Binding a surface built from helices poses a mixed chemical problem. Greasy side chains want to be covered and kept from water, while the charged and polar ones between them lose their water when covered and need a partner in return. The target here, a metal-sensitive transcriptional repressor, shows such a surface. Its site offers Leu56, Ile60, Val64, Leu68, Ile77, Phe80, Val84 and Phe87 as greasy patches, with Arg65, Glu57, Glu74, Glu85, His49, Gln53 and Ser61 among them.

Target sequence: MKQCMNSENLHRRLKKIIGQVQAIDRMIDEDVPCEDVLAQLNAAKSALHKVGQVVLEGHISHCVRDGLEHGDPEETIARFTKAVERFANMI

The binder is a 90-residue helical miniprotein.

Starting binder sequence: STKKEVERLLEEAKNTDDLEEIERIVDEVSEAARRFVEENPPGEYIDFAKFLLLNFVDILEKVKFDKKLLSKTIKPILFLKRKINRLANQ

Co-folded model of the target and the binder:
């Protein structure tokens, strides 16, 4: 079941990020100041971080709760700690 | 008992919107997890970890997954997970 993620919201956010990255790719061939390219890269990075937050929220709200109530609690705890660690490693 | 103290603390955290108060409470719960291990037999650790995590999920959803609170709530869960794993390897 795909109840762990809000896929419509995630797809919408990722579609916007794809457009942002494509725009940055075009800027490489233009005479654009480096600081403007870096600003756009930072914006795309921030948008990806938000996607990671949405993924983590979906995981916690649906999969962790269900796993603790109906599944294997040791496996659920391990998945929770791994997901939080992976998110914390996003700079 | 330590478990009853933690129950009261978690209920208090659910009844406030003050992030600094919630942070303080979660720190207290983390210290209580250490006392729980000292006071209770190993067979109770997984149920206590399950209890903590269920309550932390409620708190995290209320505060819209505040990044600092997310970091603080994982600490007692990791501590208990390590104690459970150590016993399973005996």
């Amino acid at each position: 079941m795909k109840q762990c993620m809000n896929s419509e919201n995630l797809h919408r956010r990722l579609k916007k990020i794809i457009g942002q990255v494509q725009a940055i790719d075009r800027m490489i061939d233009e005479d654009v100041p480096c600081e403007d390219v870096l600003a756009q890269l930072n914006a795309a990075k921030s948008a990806l971080h938000k996607v990671g937050q949405v993924v983590l929220e979906g995981h916690i709200s649906h999969c962790v709760r269900d796993g603790l109530e109906h599944g294997d609690p040791e496996e659920t705890i391990a998945r929770f700690t791994k997901a939080v660690e992976r998110f914390a490693n996003m700079i | 008992s330590t478990k009853k103290e933690v129950e009261r603390l978690l209920e208090e955290a659910k009844n406030t919107d003050d992030l600094e108060e919630i942070e303080r409470i979660v720190d207290e719960v983390s210290e209580a997890a250490r006392r729980f291990v000292e006071e209770n037999p190993p067979g109770e650790y997984i149920d206590f970890a399950k209890f903590l995590l269920l309550n932390f999920v409620d708190i995290l959803e209320k505060v819209k997954f505040d990044k600092k609170l997310l970091s603080k709530t994982i600490k007692p869960i990791l501590f208990l997970k390590r104690k459970i794993n150590r016993l399973a390897n005996q």

Nothing here has been tested in a laboratory: the structures and the effects on binding are all a model's predictions.

In the starting model, the third and fourth helices of the binder, and the loop between them, face the target. On helix 3, binder Ile46 touches Pro73 and Glu74, Lys50 reaches Leu68, Leu53 and Leu54 cover greasy residues around Leu68, and Asp58 and Glu61 pair with Arg65. Phe65 sits in the loop. On helix 4, Leu70, Ile74, Leu78 and Lys81 run along the target's last helix. This design is the first reference. Each variant is compared with the current reference, which is replaced only when a variant ranks better.

The opening variant is E61F+I84L. Binder Glu61, on helix 3, hydrogen-bonds to the target's Ser61 and forms a salt bridge with Arg65; Ile84, far along helix 4, only grazes Glu74. The variant ranks worse, and the reference stands. The model places neither new side chain reliably. Phe cannot pair with a positive charge, which probably hurts, though the two mutations are not separated here.

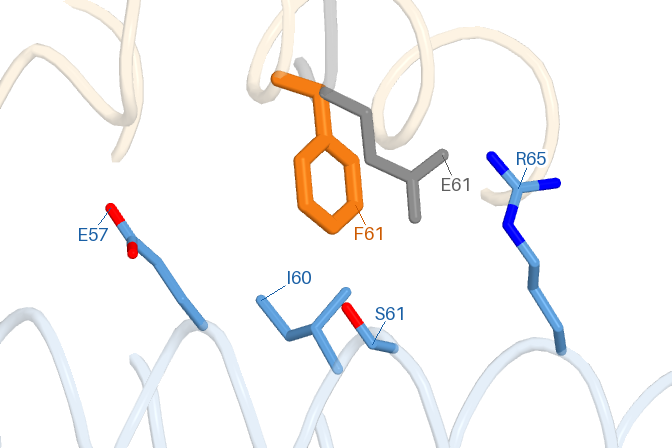
Close-up of E61F beside the target's Glu57, Ile60, Ser61 and Arg65, with the old side chain gray, the new one orange and the target blue. Throughout, dashed lines are the polar contacts of just the one model drawn; the description keeps to bonds found in a majority of the models.

Next comes F65L, in the loop between helices 3 and 4, where Phe65 lies against the target's Glu57 and Ile60. The ranking hardly moves, so the reference is kept. Leu65 now rests on Gln53, Leu56 and Glu57, while binder Glu61 picks up contact with Ile60 and the backbone of binder Lys64 hydrogen-bonds to Gln53. One greasy side chain seems able to stand in for another here.

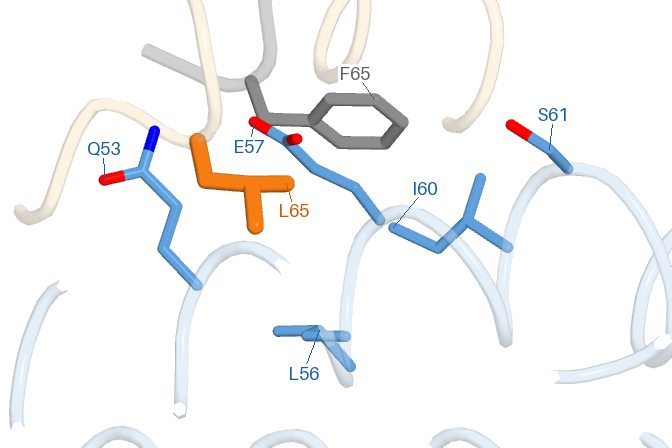
Close-up of F65L near the target's Gln53, Leu56, Glu57, Ile60 and Ser61.

E61W returns to Glu61 alone, with its hydrogen bond to Ser61 and its salt bridge to Arg65. The modelled interaction gets weaker, and the reference does not change. Trp61 has no dependable position in the model. As a single mutation, this shows that losing Glu61 is enough to cost rank; the likely reason is that an uncharged ring leaves Arg65 with one acidic partner fewer.

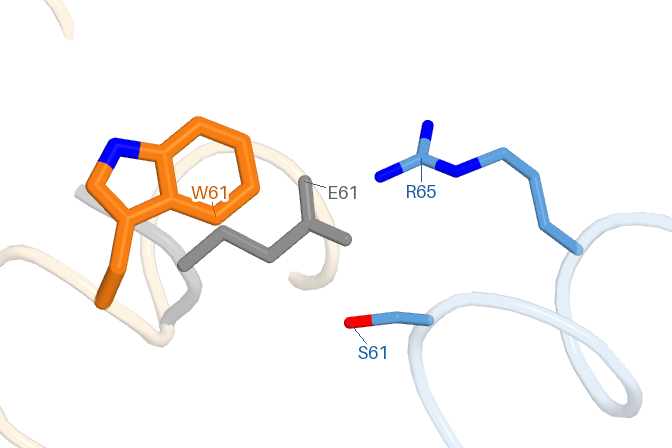
Close-up of E61W, laid onto the reference's pose, with the target's Ser61 and Arg65.

F65Y+L70V changes the loop and helix 4 together. Phe65 touches Glu57 and Ile60, and Leu70 covers Val84. This variant ranks far worse and is dropped. Neither replacement settles into a trustworthy pose. Tyr brings a polar hydroxyl and Val offers less greasy surface, so either could be at fault; the pair cannot say which.

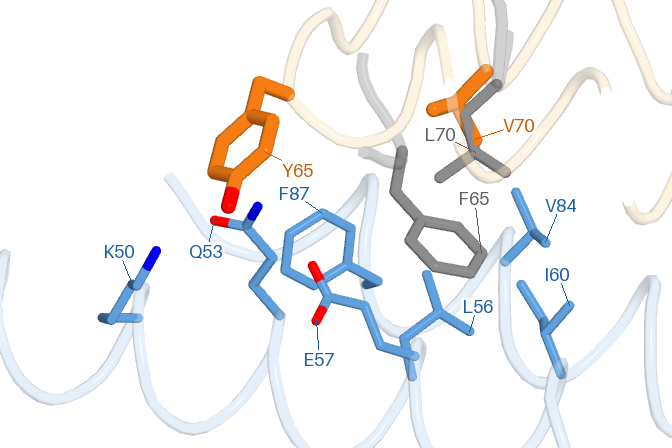
Close-up of F65Y and L70V, laid onto the reference's pose, with the target's Lys50, Gln53, Leu56, Glu57, Ile60, Val84 and Phe87.

L70F+I74T alters two neighbors on the same face of helix 4: Leu70, against Val84, and Ile74, against Thr81 and Val84. The predicted binding falls sharply, and the reference holds. No reliable contacts can be read for Phe70 or Thr74. Thr is smaller and more polar than Ile, a plausible loss beside Val84, but the larger Phe may share the blame.

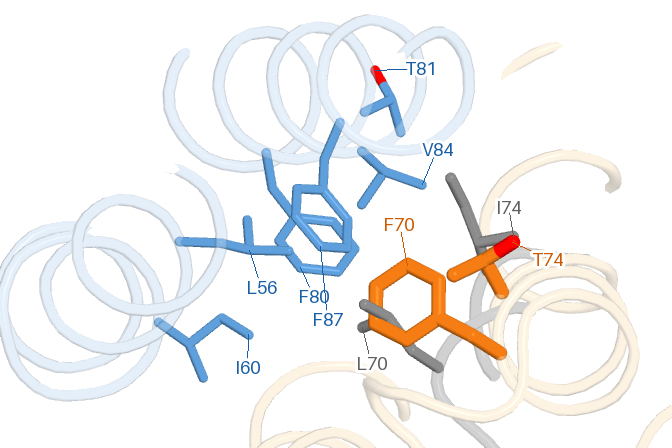
Close-up of L70F and I74T near the target's Leu56, Ile60, Phe80, Thr81, Val84 and Phe87.

I77H concerns binder Ile77 on helix 4, which makes only slight contact with the target's own Ile77 and with Thr81. The variant ranks far worse, so the reference remains. His77 cannot be placed with confidence. So large a drop is not explained by the few contacts lost; a polar ring in greasy surroundings is one possible cause.

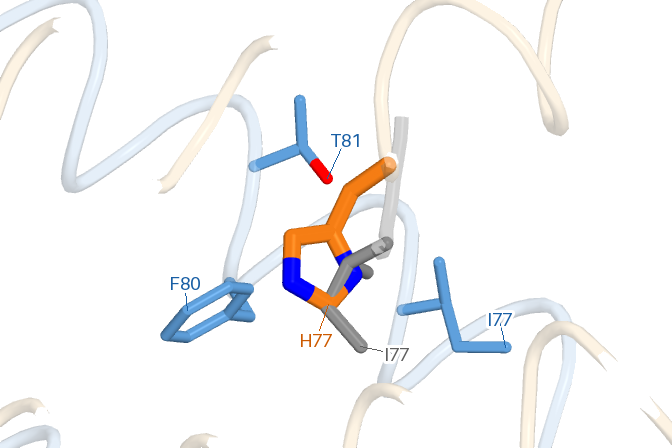
Close-up of I77H near the target's Ile77, Phe80 and Thr81.

V57I+K67E pairs a helix 3 position with one near the start of helix 4. Val57 touches Ile60, and Lys67 just brushes His49. Together the mutations rank better, and this variant becomes the new reference. Ile57 reaches Ile60, Val64 and Arg65, while Glu67 hydrogen-bonds to His49 and Gln53 and lies against Phe87. More greasy surface at 57 and new polar partners at 67 both fit the gain, but the credit cannot be divided.

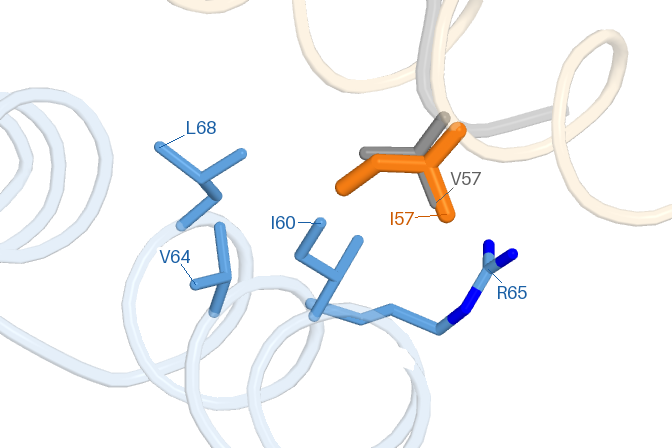
Close-up of V57I near the target's Ile60, Val64, Arg65 and Leu68.

K50N+E67K starts from that new reference. Lys50, on helix 3, lies along Leu68 and its side chain hydrogen-bonds to that residue's backbone; Glu67 holds His49, Gln53 and Phe87. The variant ranks worse and is not carried forward. Asn50 still touches Leu68 but loses the hydrogen bond, and Lys67 again barely meets His49. Nearby, Ile74 gains Phe80 while Leu70 loses Val84. Fewer polar contacts at both positions may explain the drop, without showing which matters more.

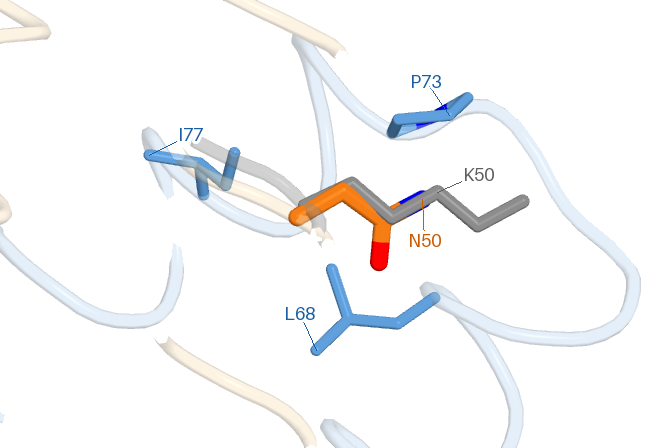
Close-up of K50N near the target's Leu68, Pro73 and Ile77.

K50L tests Lys50 alone, with the same packing and hydrogen bond at Leu68. Here too the modelled interaction weakens, and the reference is unchanged. Leu50 gets no confident placement. Although Leu is greasy like its neighbor Leu68, it cannot make the hydrogen bond that Lys makes, which is the likeliest cost.

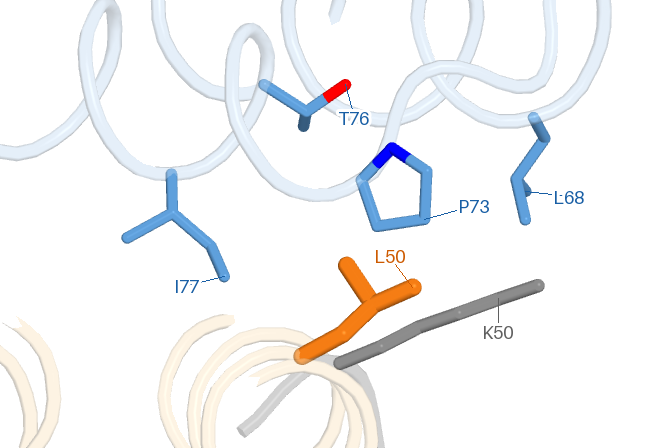
Close-up of K50L near the target's Leu68, Pro73, Thr76 and Ile77.

I57D+F65R puts a charge at two greasy positions. Ile57 covers Ile60, Val64 and Arg65, and Phe65 covers Glu57 and Ile60. The result ranks far worse, leaving the reference in place. Neither new side chain has a pose worth interpreting. Charges facing Ile60 are a likely problem, but this pair does not reveal how much each contributes.

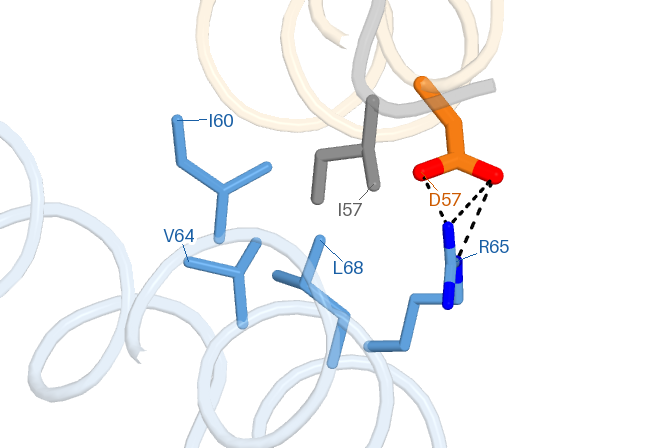
Close-up of I57D near the target's Ile60, Val64, Arg65 and Leu68.

I57D on its own separates that pair. The residue replaced is again Ile57, with its contacts to Ile60, Val64 and Arg65. The prediction is again far worse, and the reference is retained. Asp57 is not placed reliably, yet this mutation is clearly enough to do great harm by itself. An acid might be expected to suit Arg65, but its charge is probably costly beside Ile60 and Val64.

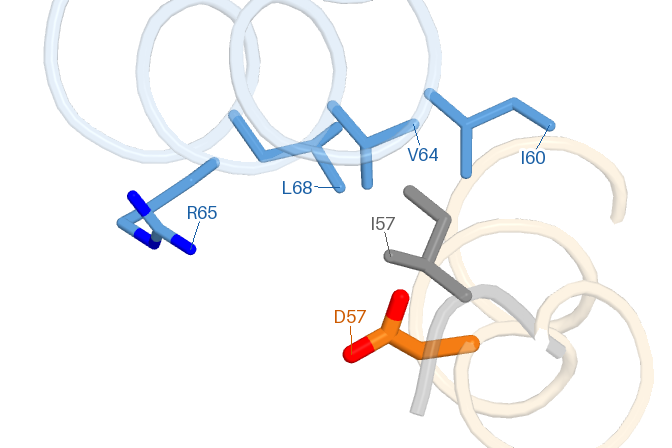
Close-up of I57D as a single mutation, with the target's Ile60, Val64, Arg65 and Leu68.

S71F changes a helix 4 residue next to Leu70. Ser71 has no lasting contact with the target. The variant ranks better and is now the reference. Phe71 lies against Val84, Phe87 and Ala88, so a position that contributed nothing direct now covers greasy surface. That added hydrophobic contact is the probable source of the gain.

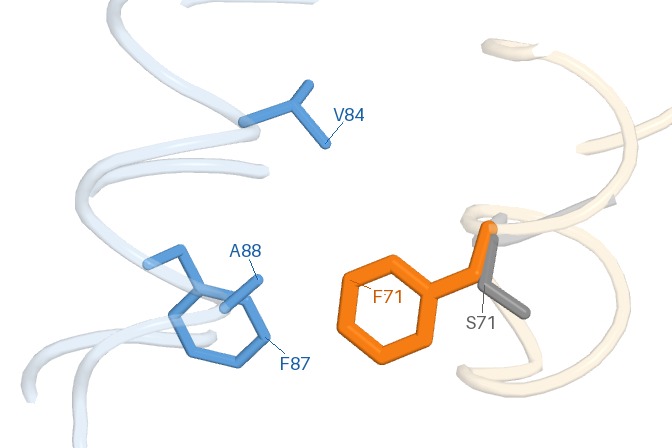
Close-up of S71F near the target's Val84, Phe87 and Ala88.

K50L+F65N combines helix 3 and the loop. Lys50 has its packing and backbone hydrogen bond at Leu68, and Phe65 its contacts with Glu57 and Ile60. The variant ranks far worse, so the reference stays. Neither replacement is positioned with confidence. K50L alone gave a smaller drop against an earlier reference, which hints that polar Asn65 adds to the damage, though the different backgrounds leave room for doubt.

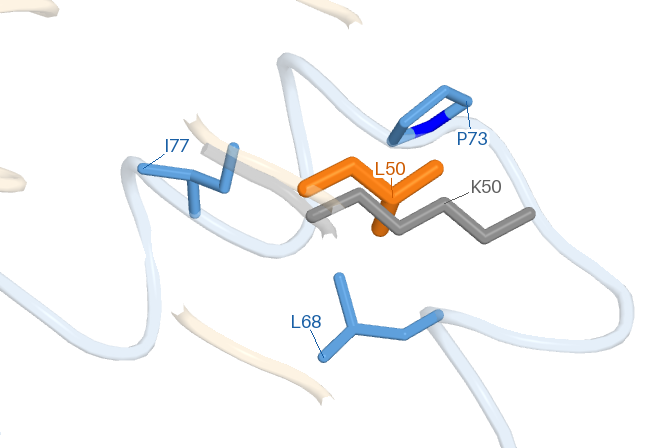
Close-up of K50L near the target's Leu68, Pro73 and Ile77.

I74Y revisits helix 4, where Ile74 packs against Thr81 and Val84. This mutation ranks better and is carried forward as the reference. Tyr74 touches the same two residues, so the contacts alone do not account for the improvement. A larger aromatic side chain may simply cover more of them.

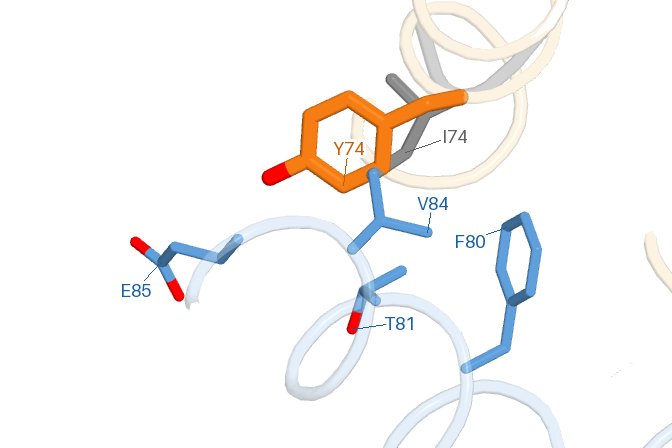
Close-up of I74Y near the target's Phe80, Thr81, Val84 and Glu85.

E11A+I46L joins a helix 1 position with one at the beginning of the helix 3 contact face. Glu11 has no steady contact with the target; Ile46 rests on Pro73 and Glu74. The ranking is about level, and the reference is kept. Ala11 remains without a contact, and Leu46 meets the same two residues. Ile and Leu are similar in size and greasiness, which suits the flat result.

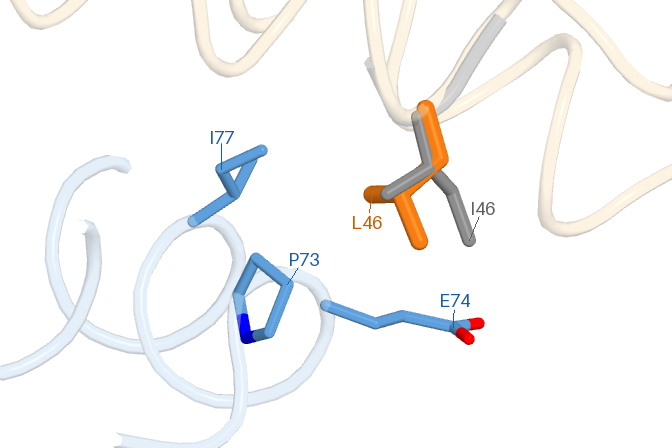
Close-up of I46L near the target's Pro73, Glu74 and Ile77.

L70M+Y74D targets helix 4 again. In the current reference Leu70 leans on Phe87, and Tyr74 covers Thr81 and Val84. The predicted interaction becomes far weaker, and the variant is set aside. Met70 and Asp74 both lack a reliable pose. Replacing an aromatic ring with a small charged group beside Val84 is the likelier trouble, but L70M is not tested separately.

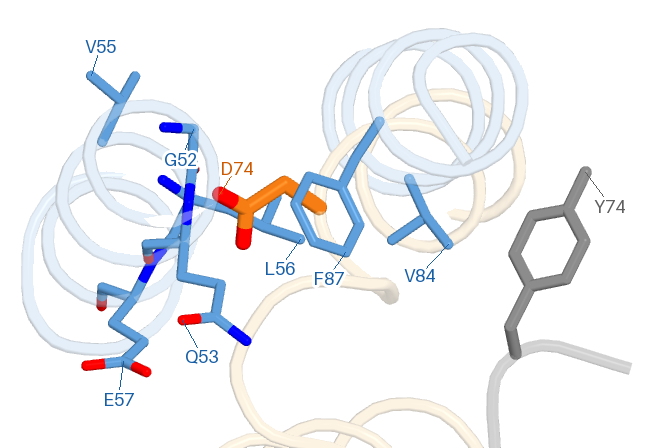
Close-up of Y74D, laid onto the reference's pose, with the target's Gly52, Gln53, Val55, Leu56, Glu57, Val84 and Phe87.

I46L+L78K touches both helices. Ile46 sits on Pro73 and Glu74, while Leu78 covers Thr81. The variant ranks about the same, and the reference does not move. Leu46 keeps its partners. Lys78 forms a salt bridge with Glu85, and Tyr74 gains packing and a hydrogen bond with that same Glu85. These new polar contacts may be offset by the loss of greasy contact at 78.

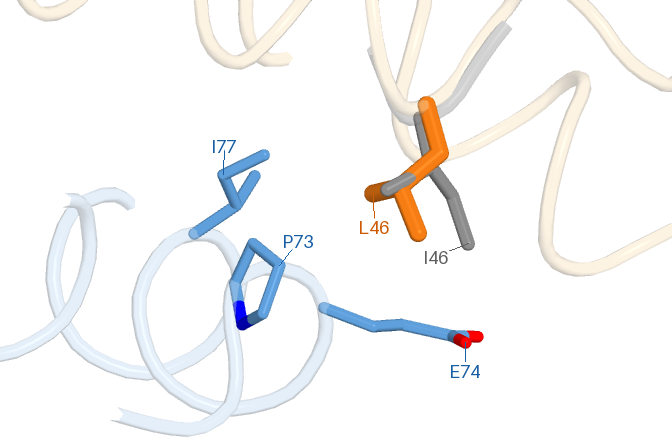
Close-up of I46L in the variant that also carries L78K, with the target's Pro73, Glu74 and Ile77.

I46L alone asks what that first mutation does without a companion. Ile46 has its usual contacts with Pro73 and Glu74. No real change in rank follows, and the reference stays. Leu46 touches the same pair, in keeping with a swap between two similar greasy side chains. It also suggests that L78K, in the preceding variant, has little net effect.

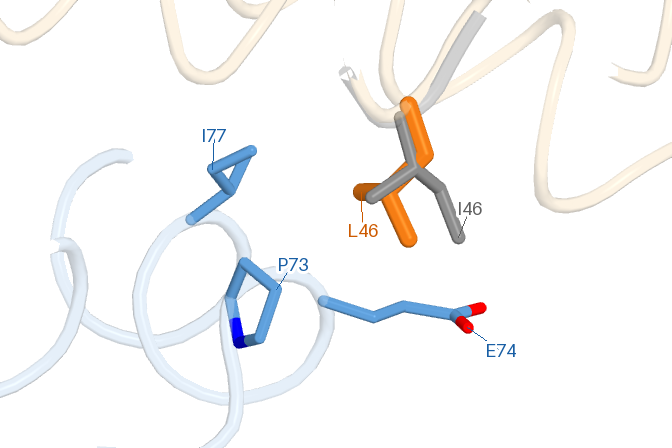
Close-up of I46L as a single mutation, with the target's Pro73, Glu74 and Ile77.

T73V lies on helix 4 beside Tyr74, at a residue with no steady target contact. It ranks level with the reference, which is retained. Val73 makes no contact either, and binder Phe71 loses its touch on Ile91. With nothing gained at 73 itself, a flat result is unsurprising.

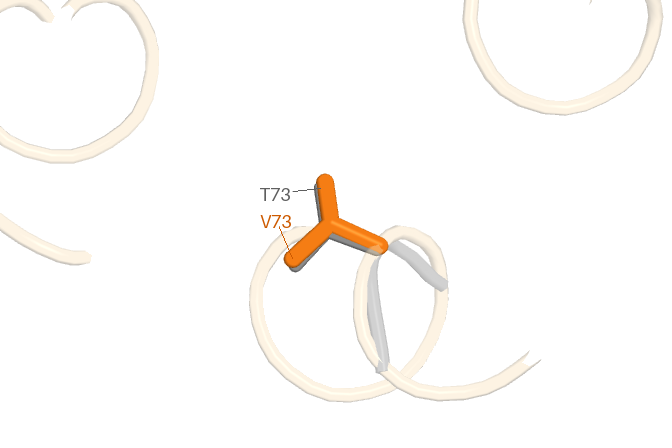
Close-up of T73V, where no target residue is near enough to be drawn.

The best design is therefore the reference that carries V57I, K67E, S71F and I74Y. It ranks far better than the starting design, and the model is confident of its predicted interface.

Best binder sequence: STKKEVERLLEEAKNTDDLEEIERIVDEVSEAARRFVEENPPGEYIDFAKFLLLNFIDILEKVKFDEKLLFKTYKPILFLKRKINRLANQ

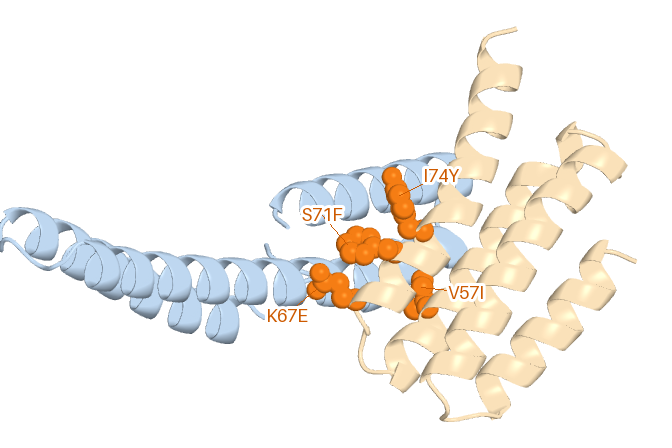
The whole complex, with the target pale blue, the binder pale orange, and the side chains that differ from the starting design as orange spheres.

What does this target want from a binder? The predictions favor a greasy core with polar partners placed where the target can use them. On helix 3, position 57 calls for a branched greasy side chain: Ile serves in the best design, and Asp is strongly disfavored even alone. Position 61 should stay acidic to pair with Arg65, since Trp alone ranks worse and Phe, tested with I84L, does too. Asp58 also pairs with Arg65 but is never varied. Position 50 favors Lys, which combines packing on Leu68 with a hydrogen bond to its backbone; Leu alone costs rank, and Asn does so in a pair. Position 46 accepts Ile or Leu against Pro73 and Glu74. Leu53 and Leu54 cover greasy surface around Leu68, but remain untested.

In the loop, position 65 takes Phe or Leu about equally. Tyr, Arg and Asn appear only in pairs that rank far worse, so polar groups there are a risk, not a settled failure.

On helix 4, position 71 rewards an aromatic side chain against Val84, Phe87 and Ala88, and position 74 favors Tyr over Ile, while Thr and Asp appear in pairs that fall badly. Leu70 looks worth keeping, though Val, Phe and Met were all tried only with companions. Ile77 should not become His, even though its direct contacts are modest. Glu67 makes attractive contacts with His49, Gln53 and Phe87, but its own share of the gain is unproven. Position 78 seems to tolerate Leu or Lys, and position 73 makes little difference.

The broad advice is to cover the greasy stripe generously, keep acids facing Arg65, avoid placing charge against Ile60 and Val64, and look for residues near the interface that touch nothing yet, since one of them may have room for a useful ring.